Residue by residue: a helical minibinder on a mannan-binding protein domain

The target is a bacterial protein annotated as containing a mannan-binding protein domain, and the sequence used here may be one domain of it.

Target sequence: MAKFTVDVPAGPIFNQEDAEKKCPIVCAAHLGKWNGQWTTVVPGAMSVCGCEYDTDNTGTTELILDVVAGPIWNQDDAKVKCPIVCASYGGEWTGEWHTPEETWGKMSVCQCKFKF

The binder is a minibinder of 88 residues whose contacts come from three helices and one loop.

Starting design: DDDSDEKFYRFLARRVRVLRRLLRKVKRNPELRRENIFYAAFDAVQLRSLLRNVRRQGGDRRAYRRIYRPFRRLEREVDRLIEEEFGN

Predicted structure:
């Protein structure tokens, strides 16, 4: 019903069967549940999975969002950069990061948790 | 509850400002155009979905419009740039 949803970037998704394999994993990594919807935003490079979140009954919403960062080369680099990146948006680093294949060496993302 | 809403609206407003800065980088950095458009698309798609949730749930219409109107202009530019750079 009135569920909170986020379109979470994933790598390319080529068809429905591909989405059914990838999107449950992508949404679970962001502590959400795939709602069965996906779409391509950048052909061959970026699709998104629709991830649902149940709001906290205490009136607090927690979201896990990927935040664009400059290049991150390894875990030690991430431990330096991602806490700063997440804090700049008012969030906390979850400890997770990745570099999309399409932007290797140019862009990485930090996974940040936000409480509202 | 009201504090949570205000924090969320401030967060959304900040994300719109970040998107605006990313789009300026597209113009200023031709050697990284493809990457900066990808960054802008990455940020815009998440922000669009967050704004859709706010609209569906109701709340402070003035605060929503203050964020949504500038975002919509930026989103149209992002869509144009994606088509231009990655289309066909």
């Amino acid at each position: 019903m009135a569920k909170f949803t986020v379109d979470v970037p994933a790598g390319p998704i080529f068809n429905q069967e591909d989405a059914e394999k990838k999107c449950p994993i992508v949404c679970a990594a962001h502590l959400g549940k795939w709602n069965g919807q996906w779409t391509t935003v950048v052909p061959g490079a970026m699709s998104v999975c629709g991830c649902e979140y149940d709001t906290d009954n205490t009136g607090t919403t927690e979201l896990i969002l990927d935040v664009v960062a400059g290049p991150i080369w390894n875990q030690d680099d991430a431990k330096v950069k991602c806490p700063i990146v997440c804090a700049s948006y008012g969030g906390e680093w979850t400890g997770e990061w990745h570099t999309p294949e399409e932007t290797w060496g140019k862009m990485s993302v930090c996974q940040c948790k936000f409480k509202f | 509850d009201d504090d949570s809403d205000e924090k969320f609206y401030r967060f959304l407003a900040r994300r719109v400002r970040v998107l605006r800065r990313l789009l300026r980088k597209v113009k200023r950095n031709p050697e990284l155009r493809r990457e900066n458009i990808f960054y802008a698309a990455f940020d815009a798609v998440q922000l669009r979905s967050l704004l859709r949730n706010v609209r569906r749930q109701g709340g402070d219409r003035r605060a929503y419009r203050r964020i949504y109107r500038p975002f919509r202009r930026l989103e149209r530019e992002v869509d144009r740039l994606i088509e231009e750079e990655f289309g066909n």

Every structure and every binding outcome in this document is computed, not measured in the laboratory.

The site on the target is largely a strand surface. Phe4, Val6, Val41, Val42, Met46, Leu65, Phe114 and Phe116 give it a greasy character, and Tyr89 adds an aromatic ring from a helix. Charged residues, including Asp7, Asp66, Lys106 and Lys115, lie among them. In the starting design, helix 2 of the binder covers the middle of the site, helix 1 lies along Phe114, Phe116 and Tyr89, and helix 3 reaches Val42. Each round changes one or two binder residues in the running best, which at first is the starting design.

1. This round carries two mutations in helix 2, glutamate 35 to glutamine and arginine 52 to glutamine. Glu35 forms a salt bridge with target Lys106, and Arg52 forms one with target Asp7. The pair is strongly disfavored by the calculation, and the starting design remains the running best. Neither glutamine is placed reliably, so no new contacts can be read. Both mutations remove a charge that faces an opposite one, which probably hurts, but the round cannot say which matters more.

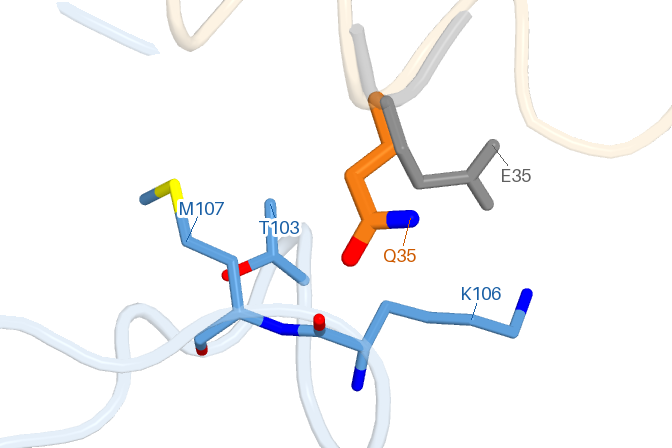
Close-up of glutamate 35 to glutamine, laid onto the earlier design's pose, near target Thr103, Lys106 and Met107; the old side chain is gray, the new one orange and the target blue. Throughout, dashed lines are the polar contacts of just the one model drawn; only those that persist from model to model count as bonds in the text.

2. The mutations are lysine 7 to arginine in helix 1 and arginine 52 to glutamate in helix 2. Lys7 hydrogen-bonds to the backbone of target Lys115, while Arg52 holds its salt bridge with Asp7. The score hardly moves, and the running best is unchanged. Arg7 now lies against Phe116, and Glu52 keeps no lasting contact with the target, as expected when a negative charge faces Asp7. The new contact at position 7 may offset that loss, though the two effects are not separated.

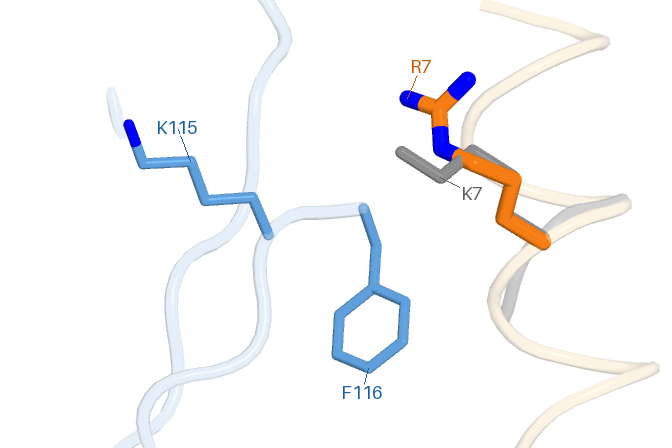
Close-up of lysine 7 to arginine, near target Lys115 and Phe116.

3. Isoleucine 82 to methionine is a single mutation in helix 3, where Ile82 sits against target Val42. The variant is far inferior by the score and is not carried forward. Met82 has no dependable placement. Methionine is also greasy but longer and more flexible, so shape may matter here as well as hydrophobicity.

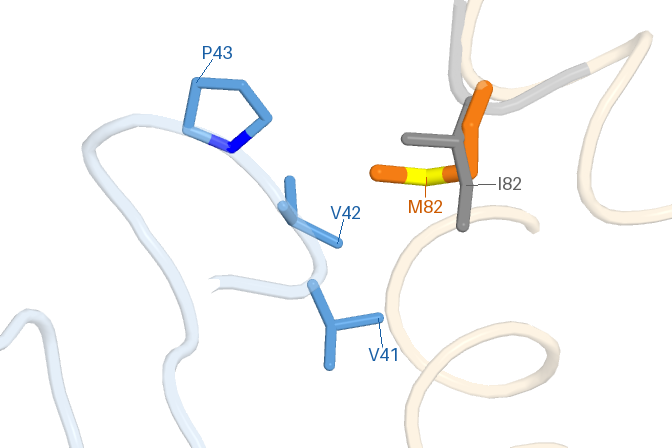
Close-up of isoleucine 82 to methionine, laid onto the earlier design's pose, near target Val41, Val42 and Pro43.

4. Leucine 32 to alanine falls in a binder loop, where Leu32 rests on target Lys106. The calculation sees almost no difference, and the starting design stays the running best. Ala32 has no steady contact with the target, presumably because its side chain is so small. The leucine contact therefore seems to contribute little.

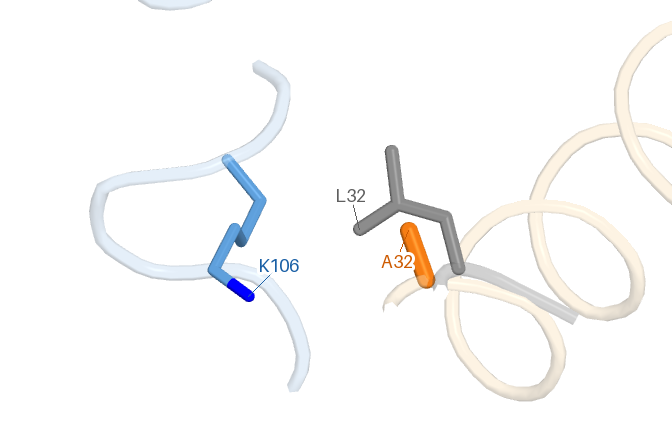
Close-up of leucine 32 to alanine, near target Lys106.

5. Two mutations come together: phenylalanine 11 to leucine in helix 1 and glutamate 35 to aspartate in helix 2. Phe11 nestles among target Leu65, Phe114 and Phe116, and Glu35 pairs with Lys106. The variant is expected to be a much weaker binder, and the running best stands. Neither new side chain is modelled with confidence. Leucine gives up an aromatic ring and aspartate is a shorter acid, so either could be at fault.

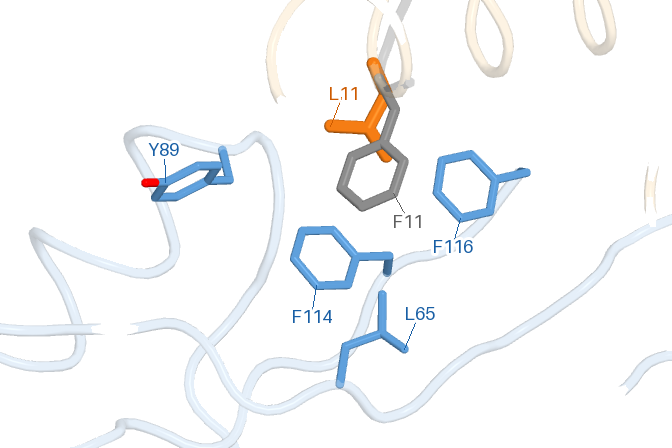
Close-up of phenylalanine 11 to leucine, laid onto the earlier design's pose, near target Leu65, Tyr89, Phe114 and Phe116.

6. Valine 18 to isoleucine in helix 1 is joined by serine 49 to leucine in helix 2. Val18 touches target Tyr89; Ser49 lies against Val6 and Asp7 and hydrogen-bonds to the backbone of Asp7. Together they are predicted to destabilize the complex severely, and the running best is kept. The new contacts cannot be read. Leucine cannot make the hydrogen bond that serine makes, a plausible part of the cost, but the share due to Ile18 is unknown.

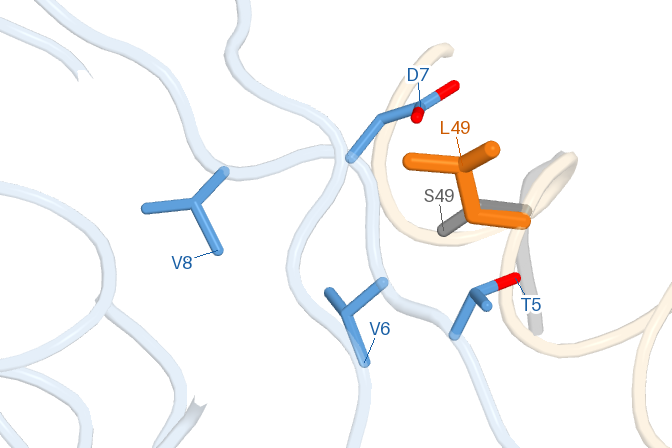
Close-up of serine 49 to leucine, laid onto the earlier design's pose, near target Thr5, Val6, Asp7 and Val8.

7. Alanine 41 to methionine is in helix 2, where Ala41 makes only glancing contact with target Val41, Val42 and Met46. By the score this variant is greatly inferior, so the starting design is still the running best. No trustworthy position emerges for Met41. The likely reason is bulk, since a small residue gives way to a long one at a close approach.

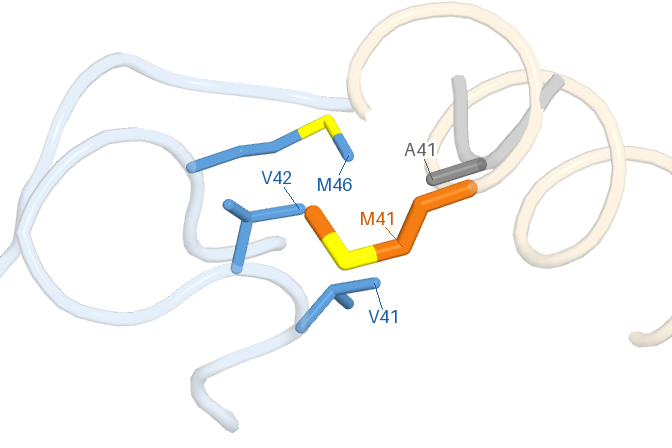
Close-up of alanine 41 to methionine, laid onto the earlier design's pose, near target Val41, Val42 and Met46.

8. Position 82 returns with isoleucine to phenylalanine. As before, Ile82 sits against target Val42. The calculation disfavors the change heavily, and it is dropped. Phe82 is not placed convincingly. An aromatic ring is larger and flatter than isoleucine, and probably does not fit the same space.

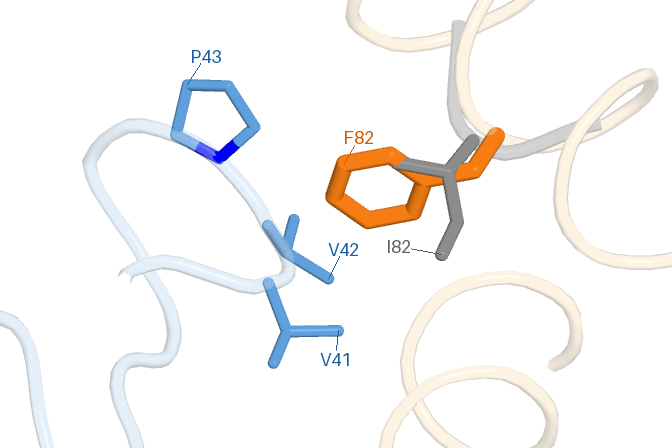
Close-up of isoleucine 82 to phenylalanine, laid onto the earlier design's pose, near target Val41, Val42 and Pro43.

9. Phenylalanine 11 to tyrosine is tested alone. Phe11 is the helix 1 ring lying among target Leu65, Phe114 and Phe116. The mutation is predicted to destabilize the complex strongly, and the running best does not change. The pose of Tyr11 is uncertain. Tyrosine keeps the ring but adds a polar hydroxyl, which may be poorly suited to such greasy surroundings.

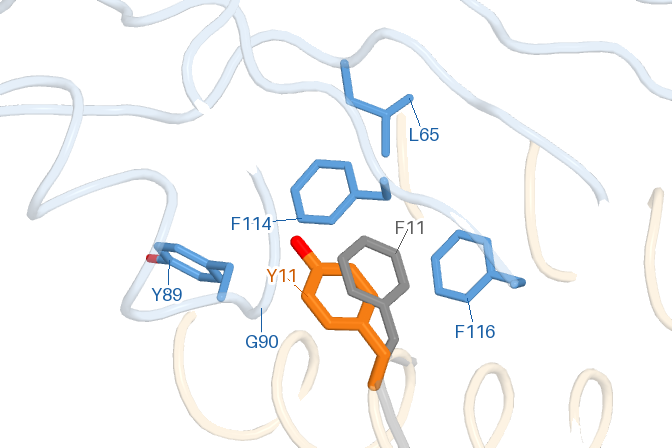
Close-up of phenylalanine 11 to tyrosine, laid onto the earlier design's pose, near target Leu65, Tyr89, Gly90, Phe114 and Phe116.

10. Serine 4 to aspartate is near the start of helix 1. Ser4 hydrogen-bonds to the backbone of target Phe116 and rests against that residue. The aspartate variant is inferior by the score, and the starting design remains in place. Asp4 is not modelled reliably. The added negative charge is the obvious suspect, but the contacts do not show how it would do harm.

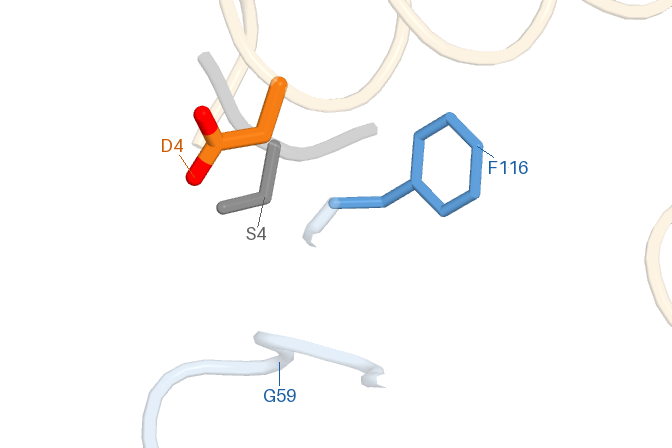
Close-up of serine 4 to aspartate, near target Gly59 and Phe116.

11. Phenylalanine 38 to tyrosine is in helix 2. Phe38 lies against target Ala45, Met46, Pro100 and Thr103. This mutation is favored by the calculation and becomes the new running best. Tyr38 keeps all those neighbors, adds Glu102 and hydrogen-bonds to the backbone of Ala45; elsewhere, Arg14 gains a hydrogen bond to the backbone of Tyr89. The likely benefit is a ring that still packs while its hydroxyl finds a polar partner.

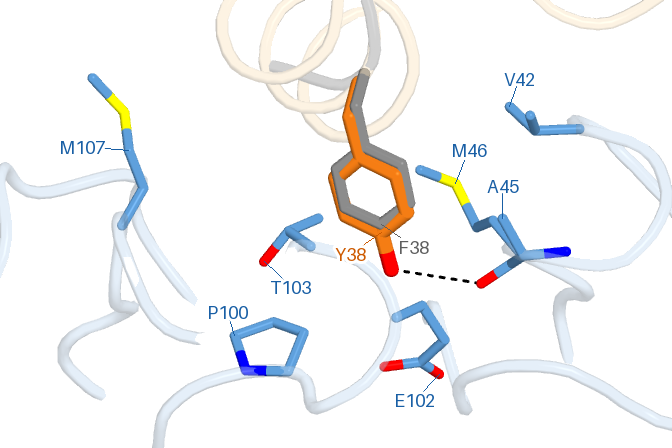
Close-up of phenylalanine 38 to tyrosine, near target Val42, Ala45, Met46, Pro100, Glu102, Thr103 and Met107.

12. On the Tyr38 design, serine 4 to glutamate is paired with alanine 41 to glycine. Ser4 hydrogen-bonds to the backbone of target Phe116, and Ala41 grazes Val41, Val42 and Met46. The pair is expected to bind far more weakly, so the Tyr38 design stays the running best. Neither residue has a clear placement. An acid at position 4 and the helix-loosening tendency of glycine are both possible causes, and this round cannot divide the blame.

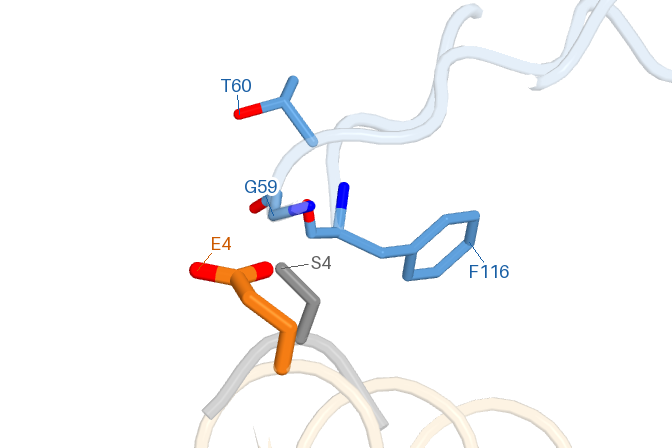
Close-up of serine 4 to glutamate, laid onto the earlier design's pose, near target Gly59, Thr60 and Phe116.

13. Phenylalanine 8 to valine is in helix 1, where Phe8 lies against target Phe4 and Phe116. The variant is vastly inferior by the score, and the running best holds. Val8 is not positioned with confidence. Valine is smaller and has no ring, so it probably fills the space beside two aromatic residues poorly.

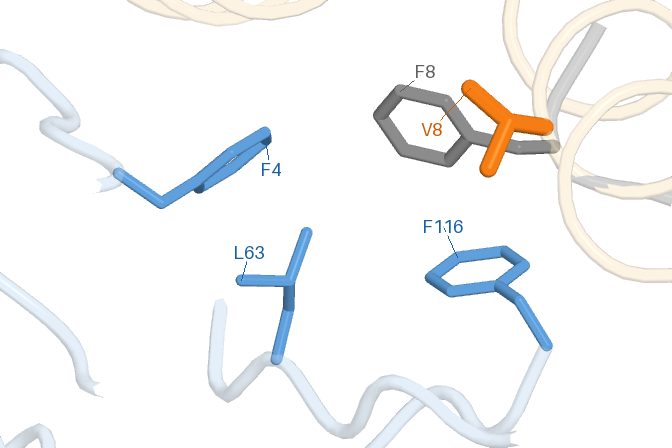
Close-up of phenylalanine 8 to valine, laid onto the earlier design's pose, near target Phe4, Leu63 and Phe116.

14. Arginine 15 to methionine is also in helix 1, and Arg15 lies against target Tyr89. The change is predicted to stabilize the complex, and the design with Tyr38 and Met15 is the new running best. Met15 still covers Tyr89, while Ser4, Arg14 and Tyr38 lose their modelled hydrogen bonds to target backbone. An uncharged, greasy side chain may simply suit the aromatic ring better.

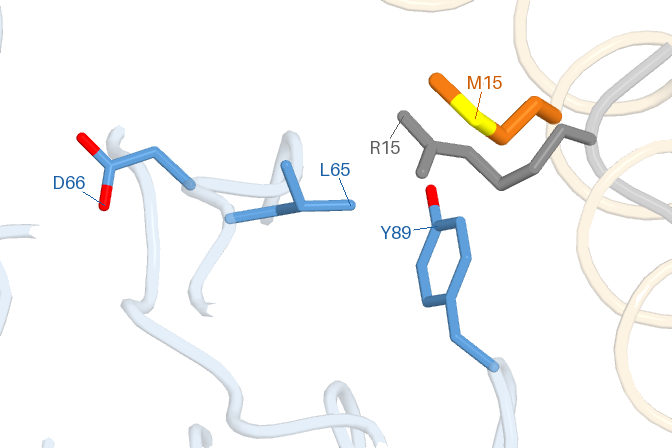
Close-up of arginine 15 to methionine, near target Leu65, Asp66 and Tyr89.

15. Isoleucine 82 to valine is made on the Met15 design, with Ile82 again resting on target Val42. The calculation disfavors it, and the running best is retained. Val82 still touches Val42, and Glu35 gains a contact with Thr103. Valine is slightly smaller, so the contact is probably less well filled.

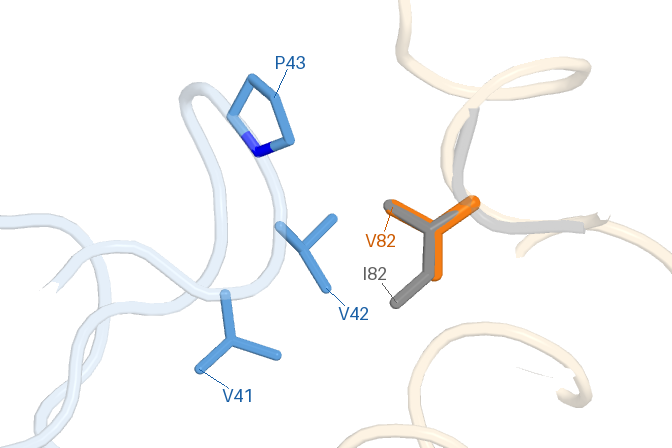
Close-up of isoleucine 82 to valine, near target Val41, Val42 and Pro43.

16. The mutations are serine 4 to asparagine in helix 1 and glutamine 57 to arginine in helix 2. Ser4 now rests on target Phe116 without its earlier hydrogen bond, and Gln57 only skims Phe4. The pair is superior by the score and becomes the running best. Asn4 hydrogen-bonds to Thr60 and keeps Phe116, while Arg57 lies against Phe4. Elsewhere, Tyr39 gains a hydrogen bond to the backbone of Ser108, and Val18 loses Tyr89. Both mutations add contacts, so the credit stays shared.

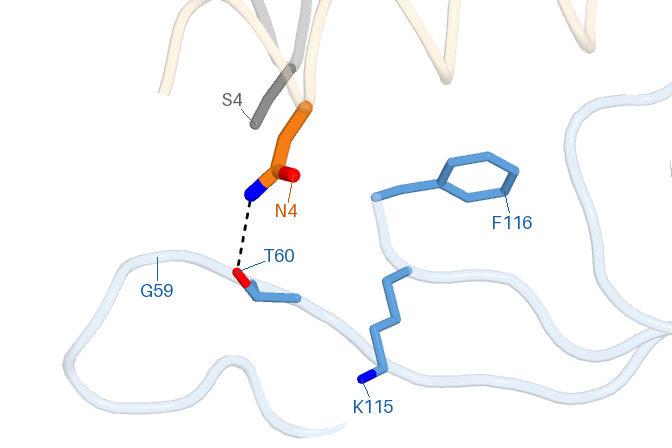
Close-up of serine 4 to asparagine, near target Gly59, Thr60, Lys115 and Phe116.

The overall best is this last design, which carries Asn4, Met15, Tyr38 and Arg57. It is expected to be a far stronger binder than the start, and its interface is modelled with confidence. In it, Tyr38 hydrogen-bonds to target Glu102.

Final design: DDDNDEKFYRFLARMVRVLRRLLRKVKRNPELRRENIYYAAFDAVQLRSLLRNVRRRGGDRRAYRRIYRPFRRLEREVDRLIEEEFGN

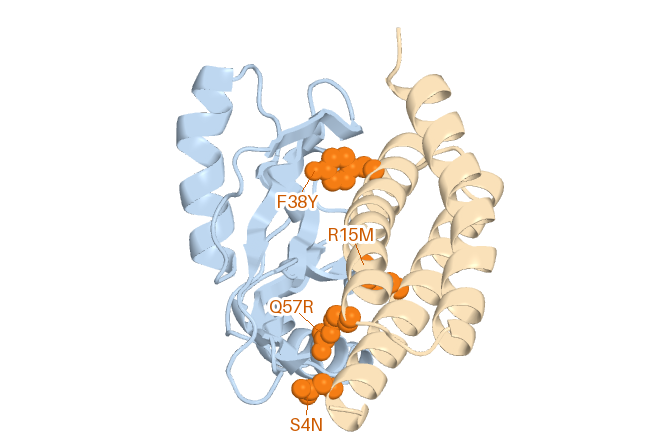
The whole final complex, with the target pale blue, the binder pale orange and the side chains that differ from the start shown as orange spheres.

What does this target want from a binder? The predictions favor greasy, well-fitted side chains along helix 1. Position 11 favors phenylalanine: tyrosine alone is strongly disfavored, and leucine fares badly in company with another change. Position 8 also favors phenylalanine over valine, and position 15 favors methionine over arginine against Tyr89. Position 82 in helix 3 favors isoleucine over methionine, phenylalanine and, less severely, valine.

In helix 2, position 38 favors an aromatic ring with a hydroxyl, the reverse of position 11. Position 41 should stay small: methionine is strongly disfavored, and glycine remains unresolved because it was tested beside Glu4. Serine 49 is best kept for its hydrogen bond to the backbone of Asp7, although its replacement was never tested alone.

Polar positions need more care. Position 4 favors a small neutral polar residue. Aspartate is disfavored there, glutamate does badly in a pair, and asparagine does well in a pair. Glutamate 35 is prudent to keep opposite Lys106, since both rounds that change it fare badly, though each includes a second mutation. Arginine 52 is unresolved: its reversal to glutamate alongside Arg7 costs almost nothing, yet glutamine there fares badly beside Gln35. Leucine 32 can apparently be trimmed. The main things to avoid are acids at position 4, extra bulk at position 41, and any change to the ring at position 11.